# Substitutions at a nanobody interface with a DUF6504 protein

The target was a bacterial DUF6504 domain-containing protein.

Target sequence: MDYEKIDVVCHSGYRANERPVAFVHQGRGWEVREIIDRWCEGSLDSTRPEINYFKVRTQEGRVFLLRYLSLFDAWSVHVP

Starting nanobody, numbered sequentially along the chain: EVQLVESGGGLVQAGGSLRLSCVASGISVDEFGMAWYRQPPGNERDWVATILDDKTNYADSVKGRFTVSRDNAKNTLYLQMNSLEPEDTATYYCWDAEYLIWGQGTLVTVSS

Predicted structure:
């Protein structure tokens, strides 16, 4: 399953990267209308990378699966 | 079809050096982030180092002794290990952040 690195804008909060609000993918900007689903894989200790998934719907109605890898402080989007 | 294959492990005396290699197939080592982990005998897997673009980070226990790098032409991630200590004895794994896959591991044994 393929993921591509993206730049994400999040709401500033106590826990960084908790709520994506916009992102740029393939040179095009998307604004997040809602988070449809979210979940976490991995562990909080150093034995496995923690990965946070966000299934989002954009203002245009498009659905994307985003993920945040805290080990790298980096976002990616699933490319079907 | 996506594979990571580590090599370069072996027996080395304390104070010595080894360079580990992780050859990638079906992905590019510079597409997203990659990491080295290690699993000491009888213990859990533990993080060693990360690389994303030109930014590297290291666990405190290996800072100044280990260096992660990559050769995009050979599609290979490296871990240069200097000033090895018996506590560095472990199976070393590379990990890919795009596909979330592990290599098979390569054993490093550091004798006193």
């Amino acid at each position: 399953m393929d993921y591509e690195k993206i730049d994400v804008v999040c709401h500033s909060g106590y826990r960084a990267n908790e709520r994506p609000v916009a992102f740029v993918h393939q040179g095009r900007g998307w604004e997040v209308r809602e988070i449809i689903d979210r979940w976490c894989e991995g562990s909080l200790d150093s034995t496995r990378p923690e990965i946070n998934y966000f299934k989002v719907r954009t203002q245009e109605g498009r659905v994307f699966l985003l993920r945040y890898l805290s080990l790298f402080d980096a976002w990616s989007v699933h490319v079907p | 079809e996506v594979q990571l294959v580590e090599s370069g492990g072996g027996l080395v005396q304390a104070g010595g050096s080894l360079r580990l290699s992780c050859v990638a197939s079906g992905i590019s080592v510079d597409e997203f982030g990659m990491a080295w982990y290690r699993q000491p005998p009888g213990n859990e897997r533990d993080w060693v180092a990360t690389i994303l673009d030109d930014k590297t980070n290291y666990a405190d226990s290996v800072k100044g002794r280990f260096t992660v790098s990559r050769d995009n032409a050979k599609n290979t991630l490296y871990l240069q290990m200097n000033s090895l200590e018996p506590e560095d004895t472990a199976t070393y794994y590379c990990w890919d952040a795009e596909y979330l896959i592990w290599g098979q591991g390569t054993l490093v044994t550091v004798s006193s």

All structures and binding effects described here were predicted by computation, and none was measured.

## The CDR loops along the target's strands

The first mutant carried G33K+L100V. In the starting nanobody, G33 of CDR1 only grazed target F72, while L100 of CDR3 rested against target I51 and R67. The result was a large predicted loss, and the starting design remained the current lead. No reliable binding mode emerged; lysine may have been too large for the space beside target F72.

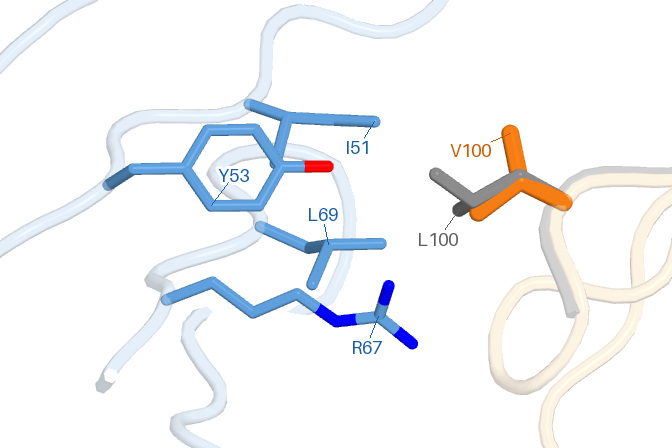
Binder L100V, overlaid on the earlier design's pose near target I51, Y53, R67 and L69, with the old side chain gray, the new one orange and target residues blue. These views use one predicted model apiece and draw its polar contacts as dashes; some don't hold up in repeat predictions, and the text doesn't count them.

D54T+Y99H replaced an aspartate with no stable target contact and a tyrosine that brushed target M1, D2 and R67. Predicted binding was essentially unchanged, and the pair was not kept. H99 hydrogen-bonded to target D2, and binder E98 to the backbone of target Y3, but such bonds may barely repay the cost of displacing water.

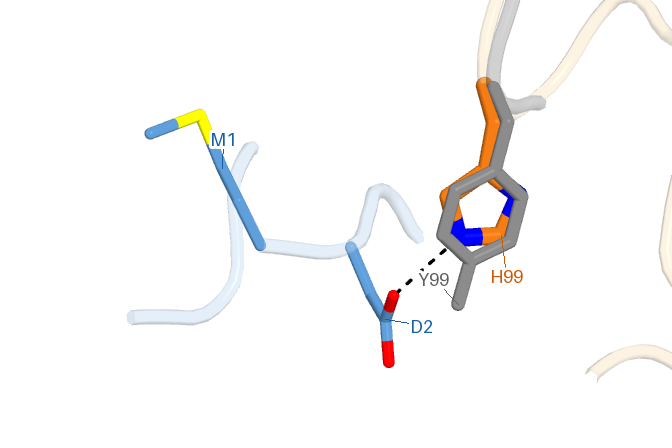
Binder Y99H beside target M1 and D2.

In A97S+Y99K, the same tyrosine changed along with A97, which lay against target F72 and made a backbone hydrogen bond to target R67. This mutant outperformed the starting design in silico and became the current lead. S97 preserved both contacts, and K99 formed a salt bridge with target D2. Binder E31 also gained a backbone hydrogen bond to target K5, and F32 reached target Y3 and E4. Charge pairing plausibly helped, although neither substitution was tested alone.

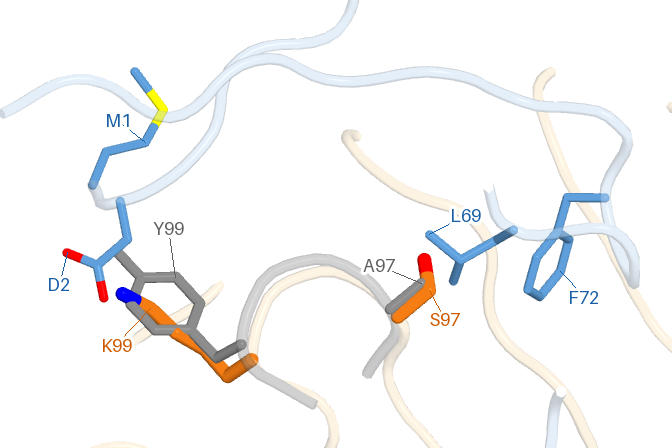
Binder A97S+Y99K with target M1, D2, L69 and F72.

## Around target F72

F32Y+L52F altered F32, which lay along target Y3, E4 and K5, and L52 of CDR2, which touched the target's helical F72. The predicted effect was strongly negative. Y32 hydrogen-bonded to the backbone of target Y3, F52 contacted target K5, F72 and A74, and binder D46 hydrogen-bonded to target S46. These additions may not have compensated for the lost packing of F32 along the strand.

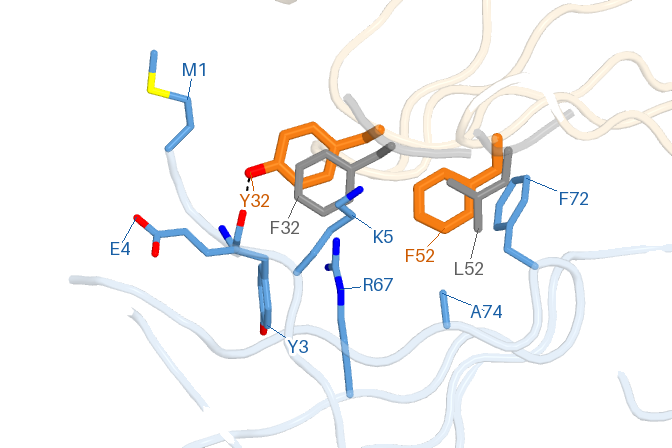
Binder F32Y+L52F among target M1, Y3, E4, K5, R67, F72 and A74.

G33A+S97T added a methyl group to each of two residues bordering target F72, of which S97 also bonded through its backbone to target R67. The mutant was expected to be a much weaker binder than the current lead. It could not be placed confidently on the target, suggesting little spare room at one or both positions, or a need for glycine's backbone flexibility.

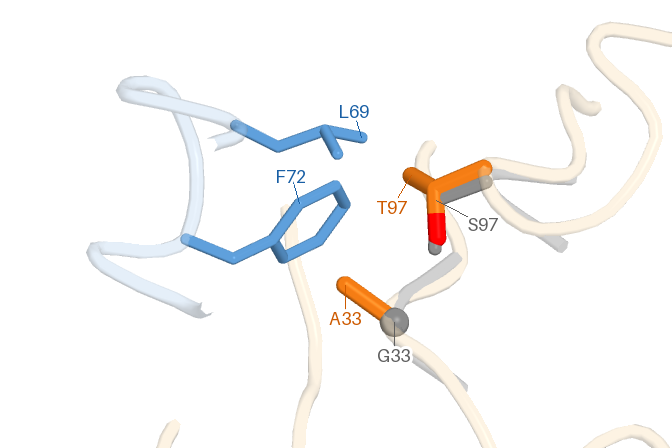
Binder G33A+S97T, overlaid on the earlier design's pose, with target L69 and F72.

M34V+L100V shortened a methionine that scarcely reached target F72 and a leucine that met target I51. It underperformed in silico. The valines kept those contacts and binder D46 gained a hydrogen bond to target S46, so the contacts did not explain the decline. The loss was milder than with G33K+L100V, tentatively implicating G33K in that earlier result, although the backgrounds differed.

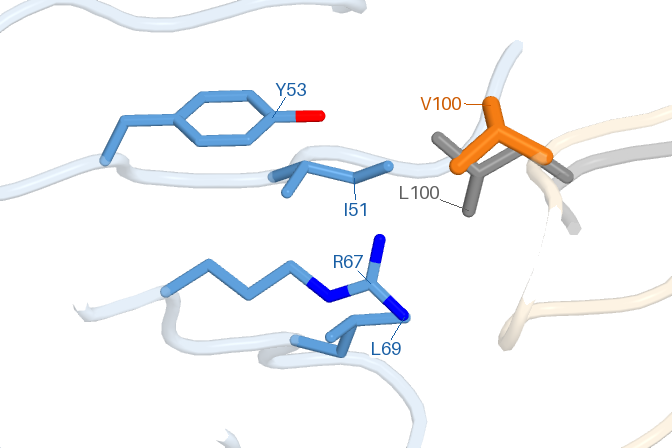
Binder L100V near target I51, Y53, R67 and L69.

L52S+W95F reduced two side chains that touched target F72, with W95 also contacting target P49 and L69. A predicted gain followed, and this mutant, which retained A97S+Y99K, became the current lead. Both new residues still met target F72, and F95 kept target P49 but not L69. Binder A35 now packed against target F72 and Y37 against target T47 and R48, while F32 lost target Y3. Smaller side chains may have let the surfaces settle closer, though the two contributions could not be separated.

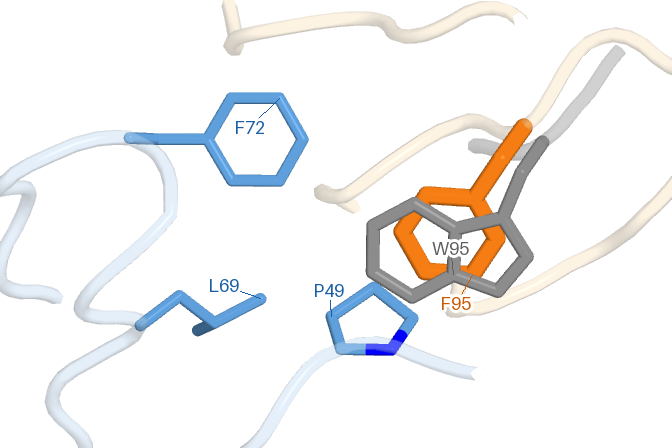
Binder W95F with target P49, L69 and F72.

## CDR1 and CDR2 between target K5 and F72

F32Y+G33D changed adjacent residues, the first resting on target E4 and K5 and the second just reaching target F72. The predicted loss was large, and no dependable pose was found. Burying a carboxylate beside an aromatic ring could have been costly, but F32Y had also appeared in an earlier large loss.

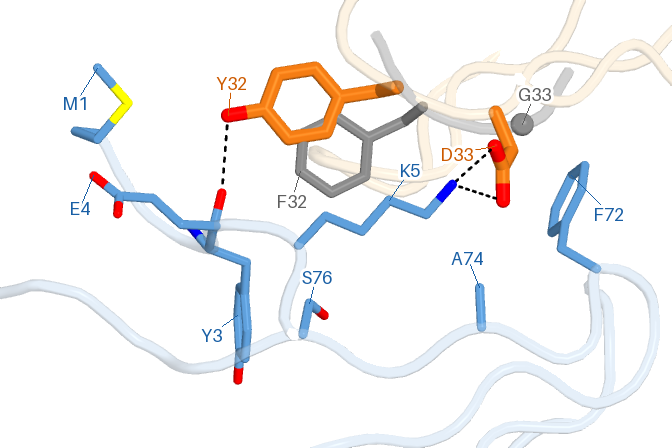
Binder F32Y+G33D with target M1, Y3, E4, K5, F72, A74 and S76.

G33F+S52R replaced the glycine at the edge of target F72 and the serine lying against it. This mutant fell far short of the current lead in silico. Its placement was uncertain, but two bulky side chains could have crowded the space that the target ring had occupied.

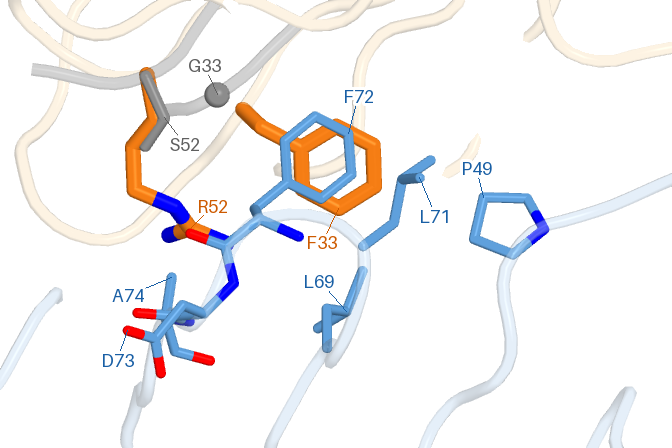
Binder G33F+S52R, overlaid on the earlier design's pose, near target P49, L69, L71, F72, D73 and A74.

With F32M+T50Y, the substitutions fell on the phenylalanine beside target E4 and K5 and a threonine touching target F72. Much weaker binding was expected. No convincing complex was obtained; loss of the flat ring at position 32 and added bulk at position 50 were both possible causes.

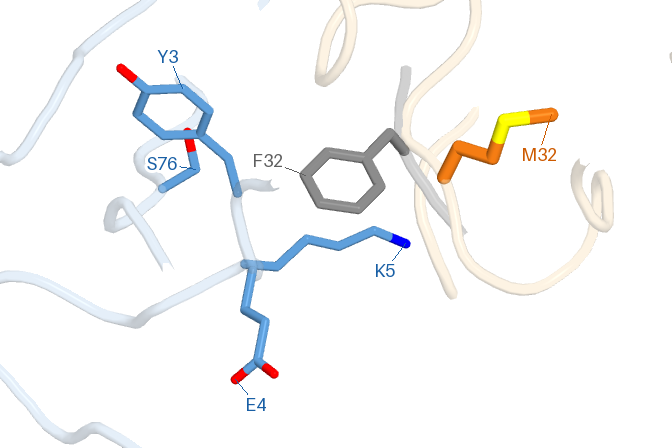
Binder F32M beside target Y3, E4, K5 and S76.

S52M+D53Q exchanged the serine against target F72 and the aspartate that formed a salt bridge with target K5. The predicted effect was negative. M52 still met target F72, whereas neutral Q53 made only marginal contact with target K5. The missing charge pair was a likely cause, although restoring bulk at position 52 may have contributed.

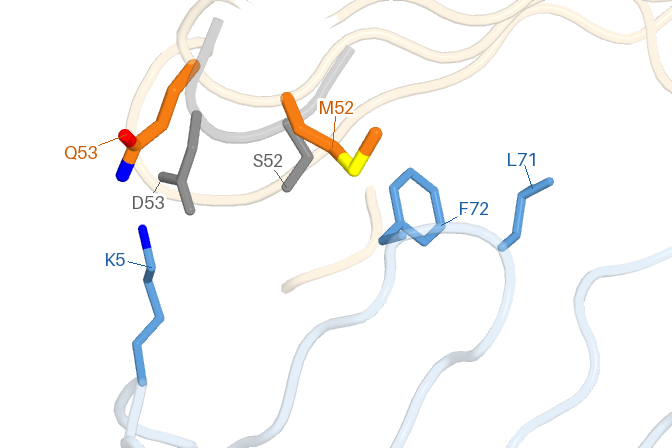
Binder S52M+D53Q with target K5, L71 and F72.

T50H+F95Y modified two residues in contact with target F72, the latter also touching target P49. The mutant underperformed severely in silico and had no well-defined pose. A larger polar ring at position 50 or an extra hydroxyl at position 95 may have suited this nonpolar patch poorly.

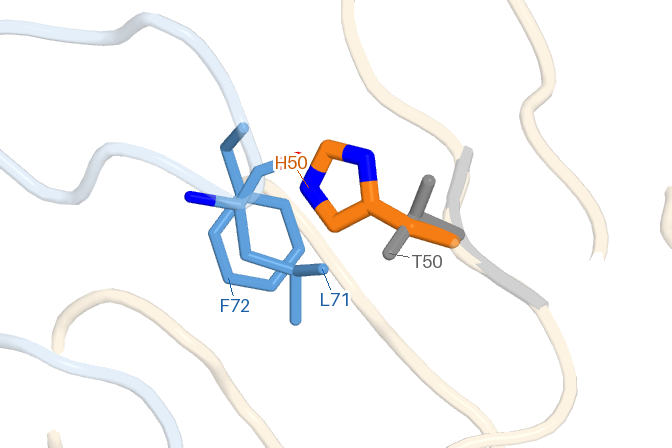
Binder T50H, overlaid on the earlier design's pose, beside target L71 and F72.

## CDR3 and CDR1 near target R67 and F72

E98S+L100F involved E98, whose backbone hydrogen-bonded to target R67, and L100, which leaned on target I51 and R67. A large loss was predicted, with no trustworthy arrangement of the two chains. Serine could in principle make the same backbone bond, so the cause may have been the lost negative charge near target R67 or a poor fit of phenylalanine.

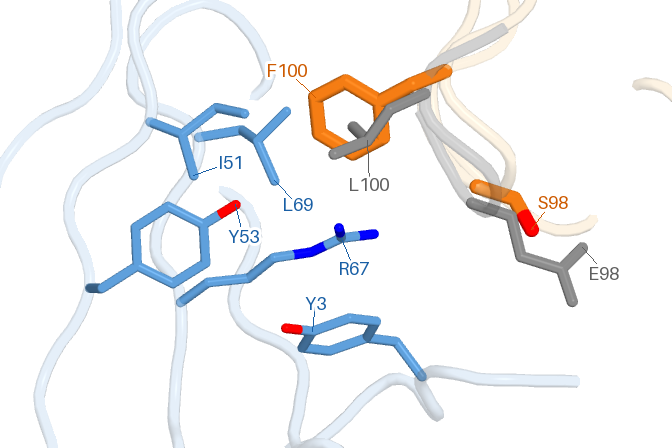
Binder E98S+L100F with target Y3, I51, Y53, R67 and L69.

S97L+E98Y replaced both residues that made backbone hydrogen bonds to target R67, including the serine against target F72. It was expected to be a far weaker binder, and its contacts could not be assigned with confidence. Together with the S97T-containing mutant, it suggested limited room at position 97, although E98Y may have mattered as much.

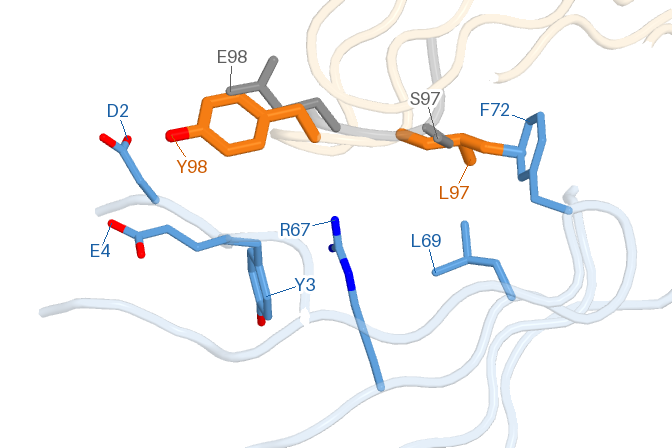
Binder S97L+E98Y among target D2, Y3, E4, R67, L69 and F72.

G33R+A35L enlarged a glycine that skimmed target F72 and an alanine that sat against it. The predicted effect was sharply negative. No credible pose remained, as with every other replacement of G33, possibly because the new side chains filled the hollow that received the target ring.

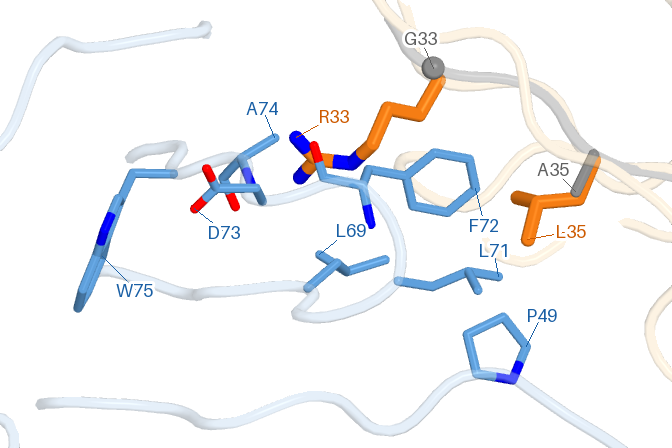
Binder G33R+A35L, overlaid on the earlier design's pose, with target P49, L69, L71, F72, D73, A74 and W75.

E31D+E98W changed two glutamates that made backbone hydrogen bonds to target K5 and R67, respectively. The mutant underperformed the current lead by a wide margin in silico. Both bonds persisted, and W98 added packing against target M1 and Y3 and a hydrogen bond to the latter's backbone. These contacts did not explain the loss, though every mutant lacking E98 had fared much worse.

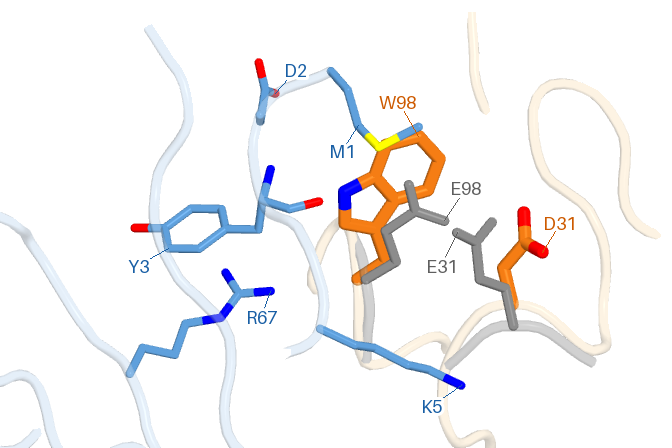
Binder E31D+E98W with target M1, D2, Y3, K5 and R67.

## The interface as a whole

The best design carried L52S+W95F+A97S+Y99K. It was expected to be a much stronger binder than the starting nanobody, and its interface was modelled with moderate confidence.

Final sequence: EVQLVESGGGLVQAGGSLRLSCVASGISVDEFGMAWYRQPPGNERDWVATISDDKTNYADSVKGRFTVSRDNAKNTLYLQMNSLEPEDTATYYCFDSEKLIWGQGTLVTVSS

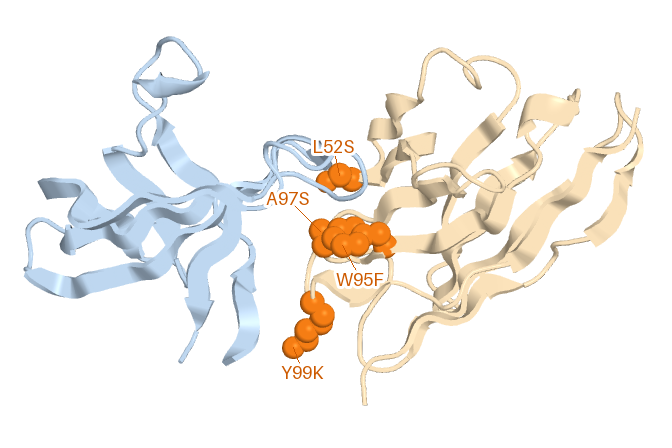
The whole final complex, with the target pale blue, the binder pale orange and side chains that differ from the start as orange spheres.

The predictions favored a binder that received target F72 among small residues, namely G33, A35, T50, S52 and S97, with the nonpolar ring of F95 alongside. Around this center, they favored complementary charges, with D53 facing target K5 and K99 facing target D2. Backbone hydrogen bonds joined E31 to target K5, and S97 and E98 to target R67. Aromatic F32 lay on target E4 and K5, aliphatic L100 met target I51 and R67, and framework residues Y37, E44, R45, W47 and W102 together covered target T47 to P49 and L71.

The predictions disfavored added bulk around target F72, particularly replacement of G33, as well as pairs that removed F32, D53, E98 or L100. Because all substitutions came in pairs, these preferences remained inferences at any single position. Overall, close fit and matched charges appeared to count for more in predicted binding than extra contacts from larger side chains.